Changing an antibody against a DUF134 domain-containing protein

The starting design is an antibody Fv that sits across a stretch of helix and loop on a DUF134 domain-containing protein from a Thermoproteota archaeon. All structures and binding effects here are inferred by computation, not observed.

Target sequence: MRRCRRRGRPPFYFKYYSVDRSDEAIILYEHELEAMKLVHLDDRTIEEASLMMGLTKTTFWRILESGRKKVTKALVEGRPISIARRDGNQK

Starting design: VH: EVQLVESGGGLVQPGRSLTLSCGASGFTDNNYTAHWVRQAPGKGLEWVSGIDIDGDFKGYADSVKGRFIISRDNAKNSLYLHMRSLTAEDTALYYCAKERFRGLLLRKYEAYWGQGTLVTVSS VL: QSVLTQPPSVSAAPGQKVAISCSGSTSNKGDTFLSWYQQFPGTAPKLLLYDYDKRPSGIPDRFSGSKSGTSATLGITGLQTGDEAVYFCSTLDFSKLQLLFGGGTKLTVL

This is the structural model for those sequences.
């Protein structure tokens, strides 16, 4: 559960996030976030990024597309994003 | 138990061709980058060629580019090195190696090596 | 081609410690992996450490690693005569799918 910070500046991540919304958070997995980071922040090719994650290009594309859709949905619907950790699920 | 076994080495004359094979057993999937690495007698390790999981992103050392072709057959769990126009400088023990990164967030890594197959290029 | 540089040899007495350096450059952006391998005569290289300081299962903790800038160090404490081997550092250039190797360091335990 996210804690509201009453005594300091509000958190700056997802500045349109509202604690009074009733909508469920969109779950973004760590491997989806990593795929987007490799391609969109690190400017890696699909060849390099799939190699770095130990995935076929088809699987990498699917993960990348899933992450992109989740972020887009969160922004369009005004919903928070929750980063979920995965234990061994990358197999 | 994971195992890599190279085969196809032998004595060949300069200018001839040879195909090396590497069979894999004990692996649960084929999601490994594969490499050929050679070691001349008394020398260090020299990377020869690499191939990605899908088989279409390939790399070659400058000394073998245009002469060697790496390929893989994931249905047979096999890796190949087709070597053409061999010279004495290609004499070495040729290792098959597989490695896998699990992403930078997890920072996990696997690497496996075979015992090598000897190629001798001599008149 | 990128080069990883290692001293050609090191030696120390049983029970002592040594450090083996690996320095060089790679074309990888900002985030790198480096591995250490142990090779006994007539055998294949064995993965000793990965990602600078991580030990695979079965590697005792007297083998350790560190990184400083573009350099990496393999540390071996409590030296045993069975540690005599050649030690290689290695990294992958993701953009070329190229494994790079250092020239190897021969450890002699006297």
């Amino acid at each position: 559960m996210r804690r509201c910070r009453r005594r300091g500046r509000p958190p700056f991540y997802f500045k349109y996030y509202s604690v009074d919304r009733s909508d469920e958070a969109i779950i973004l997995y760590e491997h989806e976030l990593e795929a987007m980071k490799l391609v969109h922040l690190d400017d890696r090719t699909i060849e390099e990024a799939s190699l770095m994650m130990g995935l076929t290009k088809t699987t990498f594309w699917r993960i990348l597309e899933s992450g992109r859709k989740k972020v887009t949905k969160a922004l369009v619907e005004g919903r928070p994003i929750s980063i979920a950790r995965r234990d061994g699920n990358q197999k | 138990e994971v195992q890599l076994v190279e085969s196809g080495g032998g004595l060949v004359q300069p200018g001839r061709s040879l195909t090396l094979s590497c069979g894999a057993s004990g692996f649960t999937d084929n999601n490994y980058t594969a490499h050929w690495v050679r070691q001349a007698p008394g020398k260090g390790l020299e990377w020869v060629s690499g191939i990605d999981i899908d088989g279409d992103f390939k790399g070659y050392a400058d000394s073998v580019k245009g002469r060697f072709i790496i390929s893989r057959d994931n249905a047979k769990n096999s890796l190949y090195l087709h070597m053409r126009s061999l010279t004495a400088e290609d004499t070495a023990l040729y290792y098959c190696a597989k490695e896998r990164f699990r992403g930078l967030l997890l920072r996990k890594y696997e690497a496996y090596w075979g015992q090598g197959t000897l190629v001798t290029v001599s008149s | 081609q990128s080069v990883l540089t290692q001293p050609p040899s090191v030696s120390a007495a049983p029970g002592q410690k040594v450090a083996i350096s690996c320095s060089g450059s790679t074309s990888n952006k900002g985030d790198t992996f480096l591995s250490w391998y142990q090779q006994f005569p007539g055998t294949a290289p064995k993965l000793l450490l990965y990602d600078y300081d991580k030990r695979p299962s079965g590697i005792p903790d007297r083998f350790s690693g560190s990184k400083s800038g573009t350099s990496a160090t393999l540390g071996i404490t409590g030296l045993q005569t069975g540690d005599e081997a050649v030690y290689f550092c290695s990294t992958l250039d993701f953009s070329k799918l190229q494994l790079l190797f250092g020239g190897g360091t021969k450890l002699t335990v006297l």

Heavy-chain residues are marked H: and light-chain residues L:, numbered sequentially along each chain. Unprefixed residues are the target's.

CDR-H2 lies along Gly54, Leu55 and Thr56, with three aspartates pairing with Lys57. CDR-H3 hydrogen-bonds to the backbone of Met52 and Gly54 and reaches Glu30 and Glu34. CDR-L3 covers Leu51 and Met52. Each trial is compared with the parent, the best design up to that point.

Trial 1. Q: H:Thr33 rests against Leu51, and L:Ser95 grazes Glu48. Should I expect H:Thr33→Phe + L:Ser95→Arg to boost binding? A: No, expect a steep decline. The variant cannot be placed reliably on the target. Both new side chains are much larger and may crowd the helix carrying Glu48 and Leu51, but their effects cannot be separated.

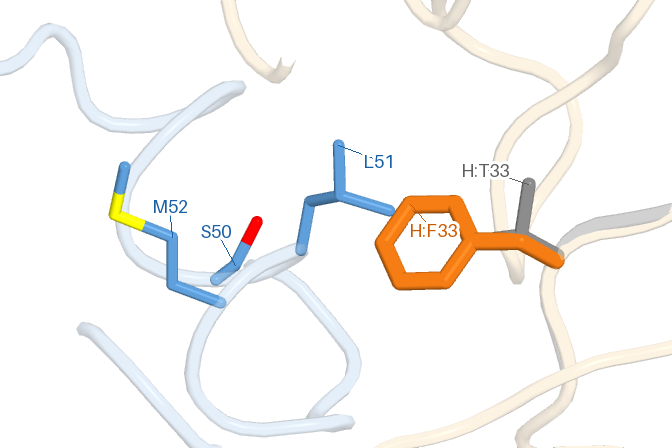
H:Thr33→Phe laid onto the parent's pose near Ser50, Leu51 and Met52, with the old side chain gray, the new one orange and target residues blue. Each close-up shows one of several predicted models, with close polar atoms joined by dashes; the text goes by what most predictions agree on, which may be fewer bonds.

Trial 2. Q: H:Asp52 forms a salt bridge with Lys57. Does H:Asp52→Asn make a better binder? A: Yes, it is predicted to, and this variant becomes the parent. The asparagine hydrogen-bonds to Glu47. Both it and H:Asp54 lose their salt bridges to Lys57, and H:Asp56 now lies near the like-charged Glu47. Even so, shedding one negative charge probably helps an acidic loop sit beside that glutamate.

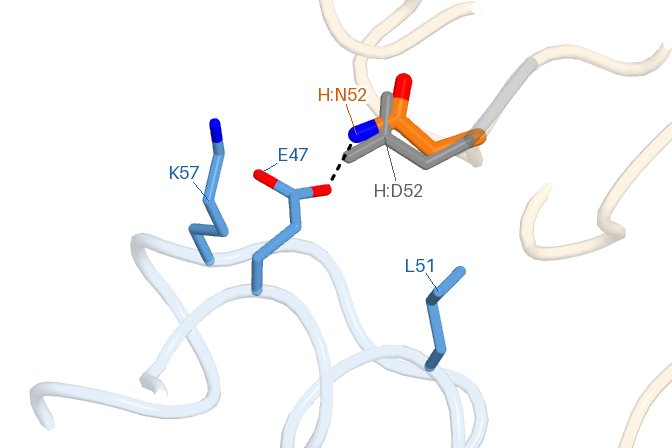
H:Asp52→Asn with Glu47, Leu51 and Lys57.

Trial 3. Q: H:Leu105 lies against Glu30 and Glu34. Does the H:Leu105→Glu variant bind more tightly than the parent? A: No; predicted binding is much weaker, and no dependable pose emerges. Leucine can rest on the nonpolar stems of the two glutamates, whereas a third carboxylate probably repels them.

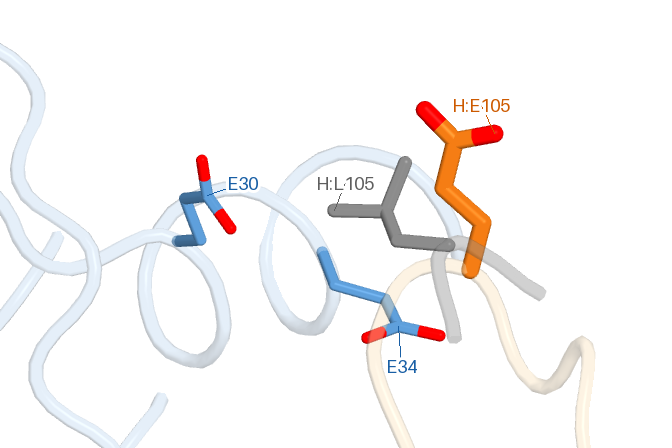
H:Leu105→Glu with Glu30 and Glu34.

Trial 4. Q: H:Ile53 contacts Gly54, Leu55 and Thr56. Is H:Ile53→Leu expected to increase affinity? A: No; a large decrease is expected. Leucine keeps Leu55 and Thr56 but loses Gly54. The hydrogen bond from H:Asn52 to Glu47 also goes, while L:Asp31 meets Met52. The two side chains are equal in size, so isoleucine's branch near the backbone may be what fits this loop.

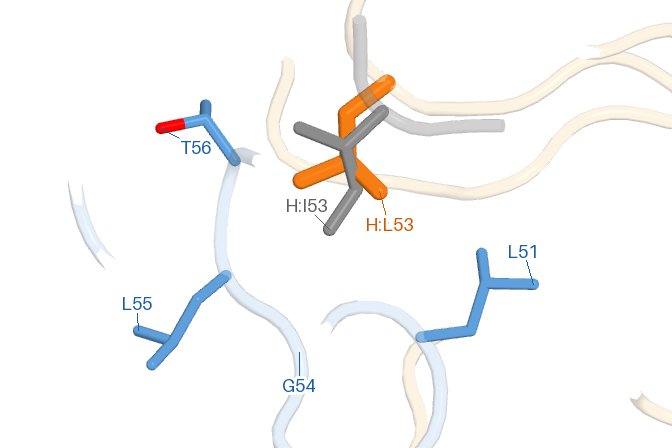
H:Ile53→Leu with Leu51, Gly54, Leu55 and Thr56.

Trial 5. Q: L:Phe94 covers Leu51 and Met52. What does L:Phe94→Arg do to the interaction? A: It is predicted to loosen it greatly, leaving the binding geometry uncertain. A charged, flexible side chain is probably a poor cover for two hydrophobic residues.

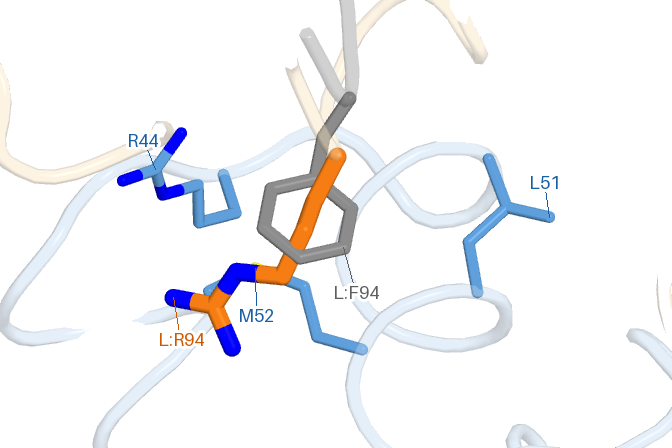
L:Phe94→Arg laid onto the parent's pose near Arg44, Leu51 and Met52.

Trial 6. Q: H:Asp29 has no lasting target contact, and L:Lys29 lies against the like-charged Arg44. Is H:Asp29→Asn + L:Lys29→Phe an improvement or a regression? A: A large regression in predicted binding, with no trustworthy placement. Removing a positive charge beside Arg44 might seem helpful, so the contacts do not explain this result, and either change could be responsible.

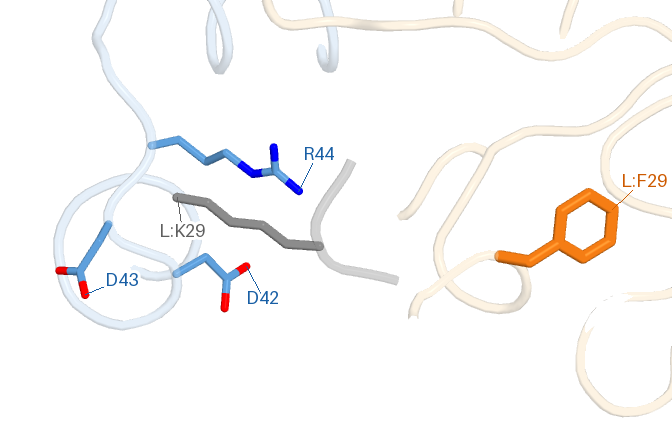
L:Lys29→Phe laid onto the parent's pose near Asp42, Asp43 and Arg44.

Trial 7. Q: The ring of L:Phe94 sits over Leu51 and Met52. Should I expect L:Phe94→Leu to boost binding? A: No, expect a decline. Leucine still touches both residues and adds Glu48, and L:Asp31 is no longer close to the like-charged Asp42. The loss is milder than with arginine, suggesting that nonpolar character matters here and that a broad ring supplies it best.

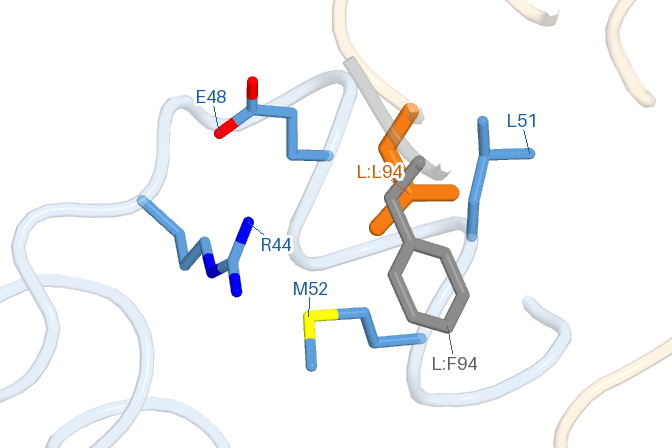
L:Phe94→Leu with Arg44, Glu48, Leu51 and Met52.

Trial 8. Q: H:Asn52 hydrogen-bonds to Glu47, and H:Leu105 leans on Glu30 and Glu34. Does H:Asn52→Glu + H:Leu105→Val make a better binder? A: No, a far worse one is predicted, and its pose is unresolved. Glutamate returns a negative charge to the neighborhood of Glu47, and valine may be too short to reach leucine's partners. Either or both could account for the loss.

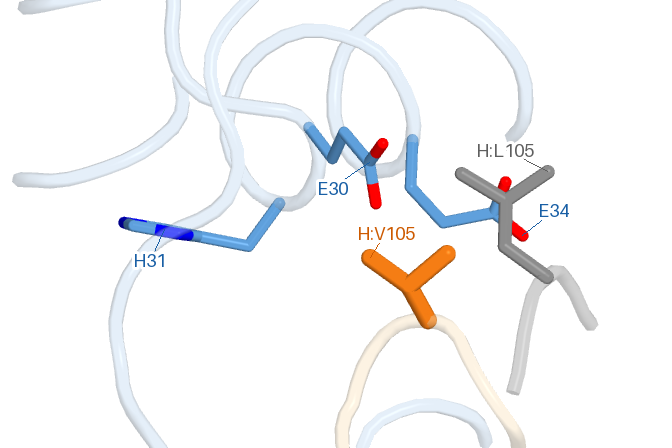
H:Leu105→Val with Glu30, His31 and Glu34.

Trial 9. Q: H:Arg100 touches Gly54 and hydrogen-bonds to its backbone. Does the H:Arg100→Gln variant bind more tightly than the parent? A: No; modelled binding is much weaker. Glutamine makes no stable contact, and the pose shifts. H:Leu104 now touches His31, but the main-chain hydrogen bonds from H:Phe101 to Gly54, H:Gly103 to Met52 and H:Leu104 to Glu34 vanish. The long arginine appears to hold CDR-H3 in register.

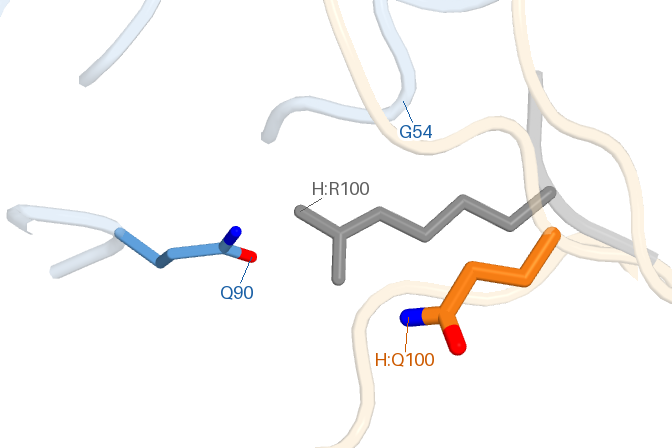
H:Arg100→Gln with Gly54 and Gln90.

Trial 10. Q: H:Asn31 brushes Gly54 and Thr56, and H:Phe57 rests on Glu47 and Leu51. Is H:Asn31→Asp + H:Phe57→Trp expected to increase affinity? A: No; a decrease is expected. Both new residues keep the old partners, and the aspartate also brushes Lys91. H:Thr33 and L:Leu92 gain contact with Leu51, and the H:Leu105 backbone bonds to Glu34. However, H:Asn52 loses its hydrogen bond to Glu47, and H:Arg100 and H:Phe101 lose theirs to Gly54. Those losses may outweigh the gains, though neither change can be singled out.

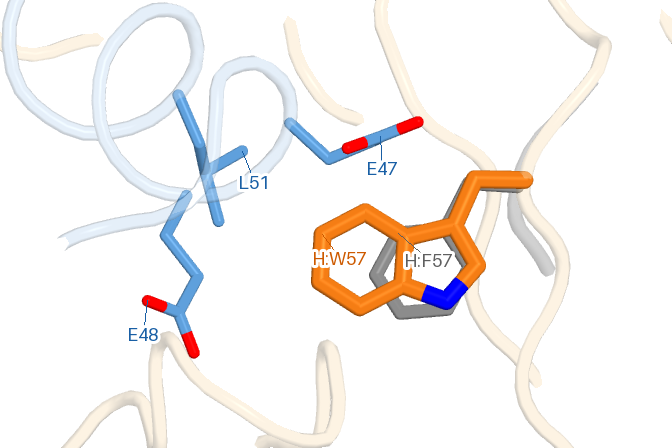
H:Phe57→Trp with Glu47, Glu48 and Leu51.

Trial 11. Q: H:Asp54 touches Thr56 and Lys57 and hydrogen-bonds to the Lys57 backbone, while L:Ser95 skims Glu48. What does H:Asp54→Trp + L:Ser95→Tyr do to the interaction? A: It loosens the predicted interaction severely, and no convincing complex forms. Tryptophan cannot accept a hydrogen bond as aspartate does, and both rings may be too bulky. Their separate effects are unknown.

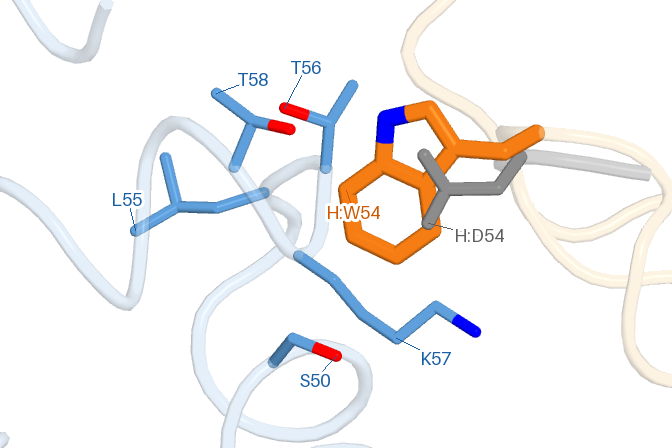
H:Asp54→Trp laid onto the parent's pose near Leu55, Thr56 and Lys57.

Trial 12. Q: H:Asp54 sits against Thr56 and Lys57, bonded to the latter's backbone. Is H:Asp54→Met alone an improvement or a regression? A: A large predicted regression, again without a reliable pose. Methionine lacks the carboxylate, as tryptophan does, so this spot probably needs a short hydrogen-bond acceptor.

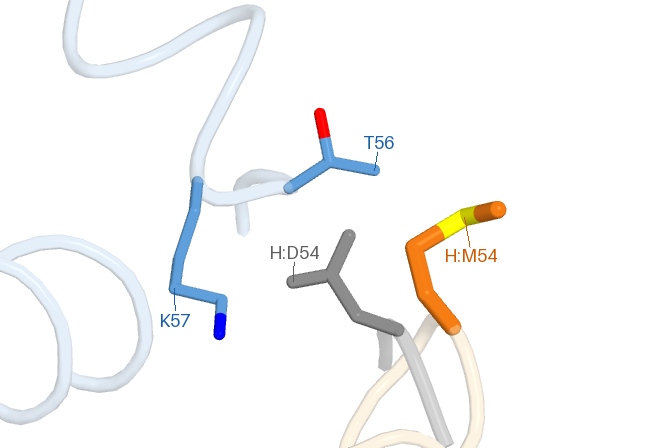
H:Asp54→Met with Thr56 and Lys57.

Trial 13. Q: L:Phe94 contacts Leu51 and Met52, and L:Leu97 contacts Leu51. Should I expect L:Phe94→Met + L:Leu97→Arg to boost binding? A: No, expect a sharp decline. The variant has no well-defined position on the target. It gives up a ring and brings a charge to the hydrophobic patch, and either could be costly.

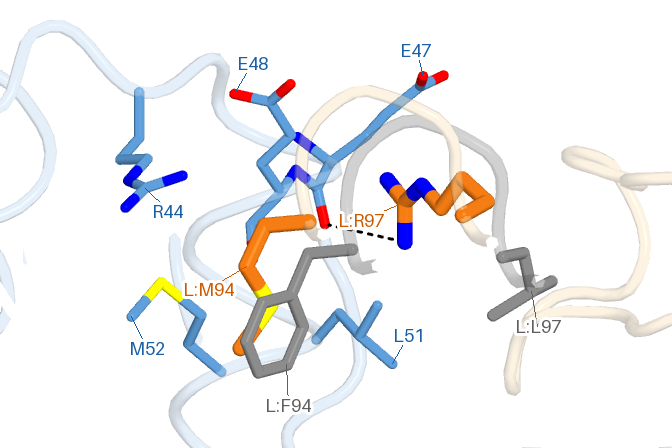
L:Phe94→Met + L:Leu97→Arg with Glu48, Leu51 and Met52.

Trial 14. Q: H:Phe101 lies on Met52 and shares a backbone hydrogen bond with Gly54, while L:Leu97 touches Leu51. Does H:Phe101→Tyr + L:Leu97→Phe make a better binder? A: Yes, by prediction it does, and both changes pass into the new parent. The new residues keep those contacts, and H:Thr33 meets Leu51 again. H:Asp56 is no longer close to Glu47, and H:Asn52 loses its bond to that residue, so the bond is apparently dispensable. Fuller aromatic cover of Leu51 and Met52 may explain the gain, but the credit belongs to the pair.

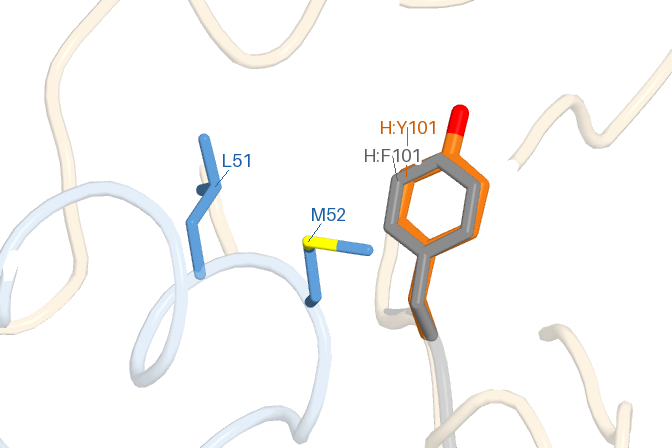
H:Phe101→Tyr with Leu51 and Met52.

Trial 15. Q: H:Tyr101 covers Met52 and bonds to the Gly54 backbone, and H:Leu105 contacts Glu30 and Glu34. Does the H:Tyr101→Trp + H:Leu105→Pro variant bind more tightly than the parent? A: No; computed binding is much weaker. Tryptophan spreads from Leu51 to Gly54 and hydrogen-bonds to the backbone of Leu51 and Met52, but proline makes no lasting contact. H:Arg100 loses its bond to Gly54, H:Ile53 leaves Gly54, and H:Thr33 leaves Leu51. L:Lys29 touches Arg44, and like charges meet: H:Asp56 with Glu47, and H:Arg107 with Arg85. The larger ring or the rigid proline may distort CDR-H3.

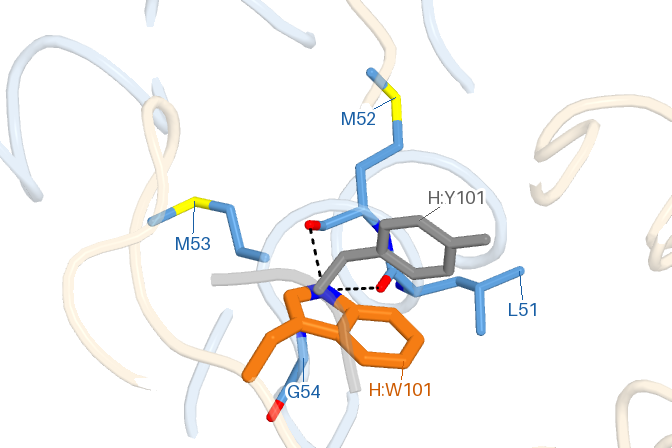
H:Tyr101→Trp with Leu51, Met52, Met53 and Gly54.

Trial 16. Q: H:Arg100 hydrogen-bonds to the Gly54 backbone, and L:Phe97 rests on Leu51. Is H:Arg100→Asp + L:Phe97→Tyr expected to increase affinity? A: No; a large decrease is expected, and the pose is left in doubt. Aspartate is short and cannot donate arginine's hydrogen bond, which fits the loss seen with glutamine. The effect of the tyrosine is not isolated.

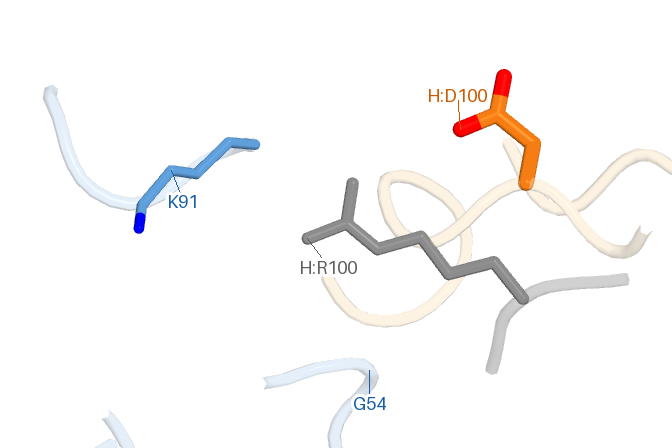
H:Arg100→Asp laid onto the parent's pose near Gly54 and Lys91.

The best design overall comes from trial 14 and carries H:Asp52→Asn + H:Phe101→Tyr + L:Leu97→Phe. It is predicted to bind far better than the starting design, with moderate confidence in the modelled interface.

Final design: VH: EVQLVESGGGLVQPGRSLTLSCGASGFTDNNYTAHWVRQAPGKGLEWVSGINIDGDFKGYADSVKGRFIISRDNAKNSLYLHMRSLTAEDTALYYCAKERYRGLLLRKYEAYWGQGTLVTVSS VL: QSVLTQPPSVSAAPGQKVAISCSGSTSNKGDTFLSWYQQFPGTAPKLLLYDYDKRPSGIPDRFSGSKSGTSATLGITGLQTGDEAVYFCSTLDFSKFQLLFGGGTKLTVL

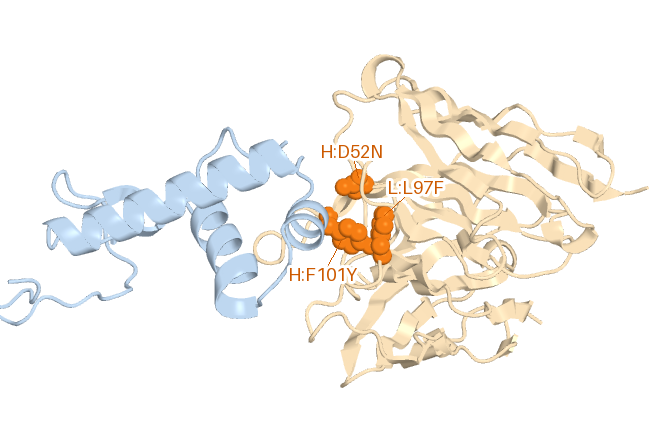
The whole final complex, with the target pale blue, the binder pale orange and side chains that differ from the start as orange spheres.

What does this target want from a binder? The predictions favor aromatic cover over Leu51 and Met52: phenylalanine at L:94, and tyrosine at H:101 together with phenylalanine at L:97. Along Gly54 to Lys57, they favor arginine at H:100 and aspartate at H:54 for hydrogen bonds to the target's backbone, with isoleucine at H:53 for shape. Neutral asparagine is preferred at H:52 near Glu47, and leucine at H:105 against Glu30 and Glu34.

The predictions argue against acidic side chains at H:52 and H:105, charge over the hydrophobic patch, and anything that breaks CDR-H3's hydrogen bonds to Met52 and Gly54. Bulky replacements at H:33, H:57 and L:95 also fare poorly, although they appear only alongside other changes.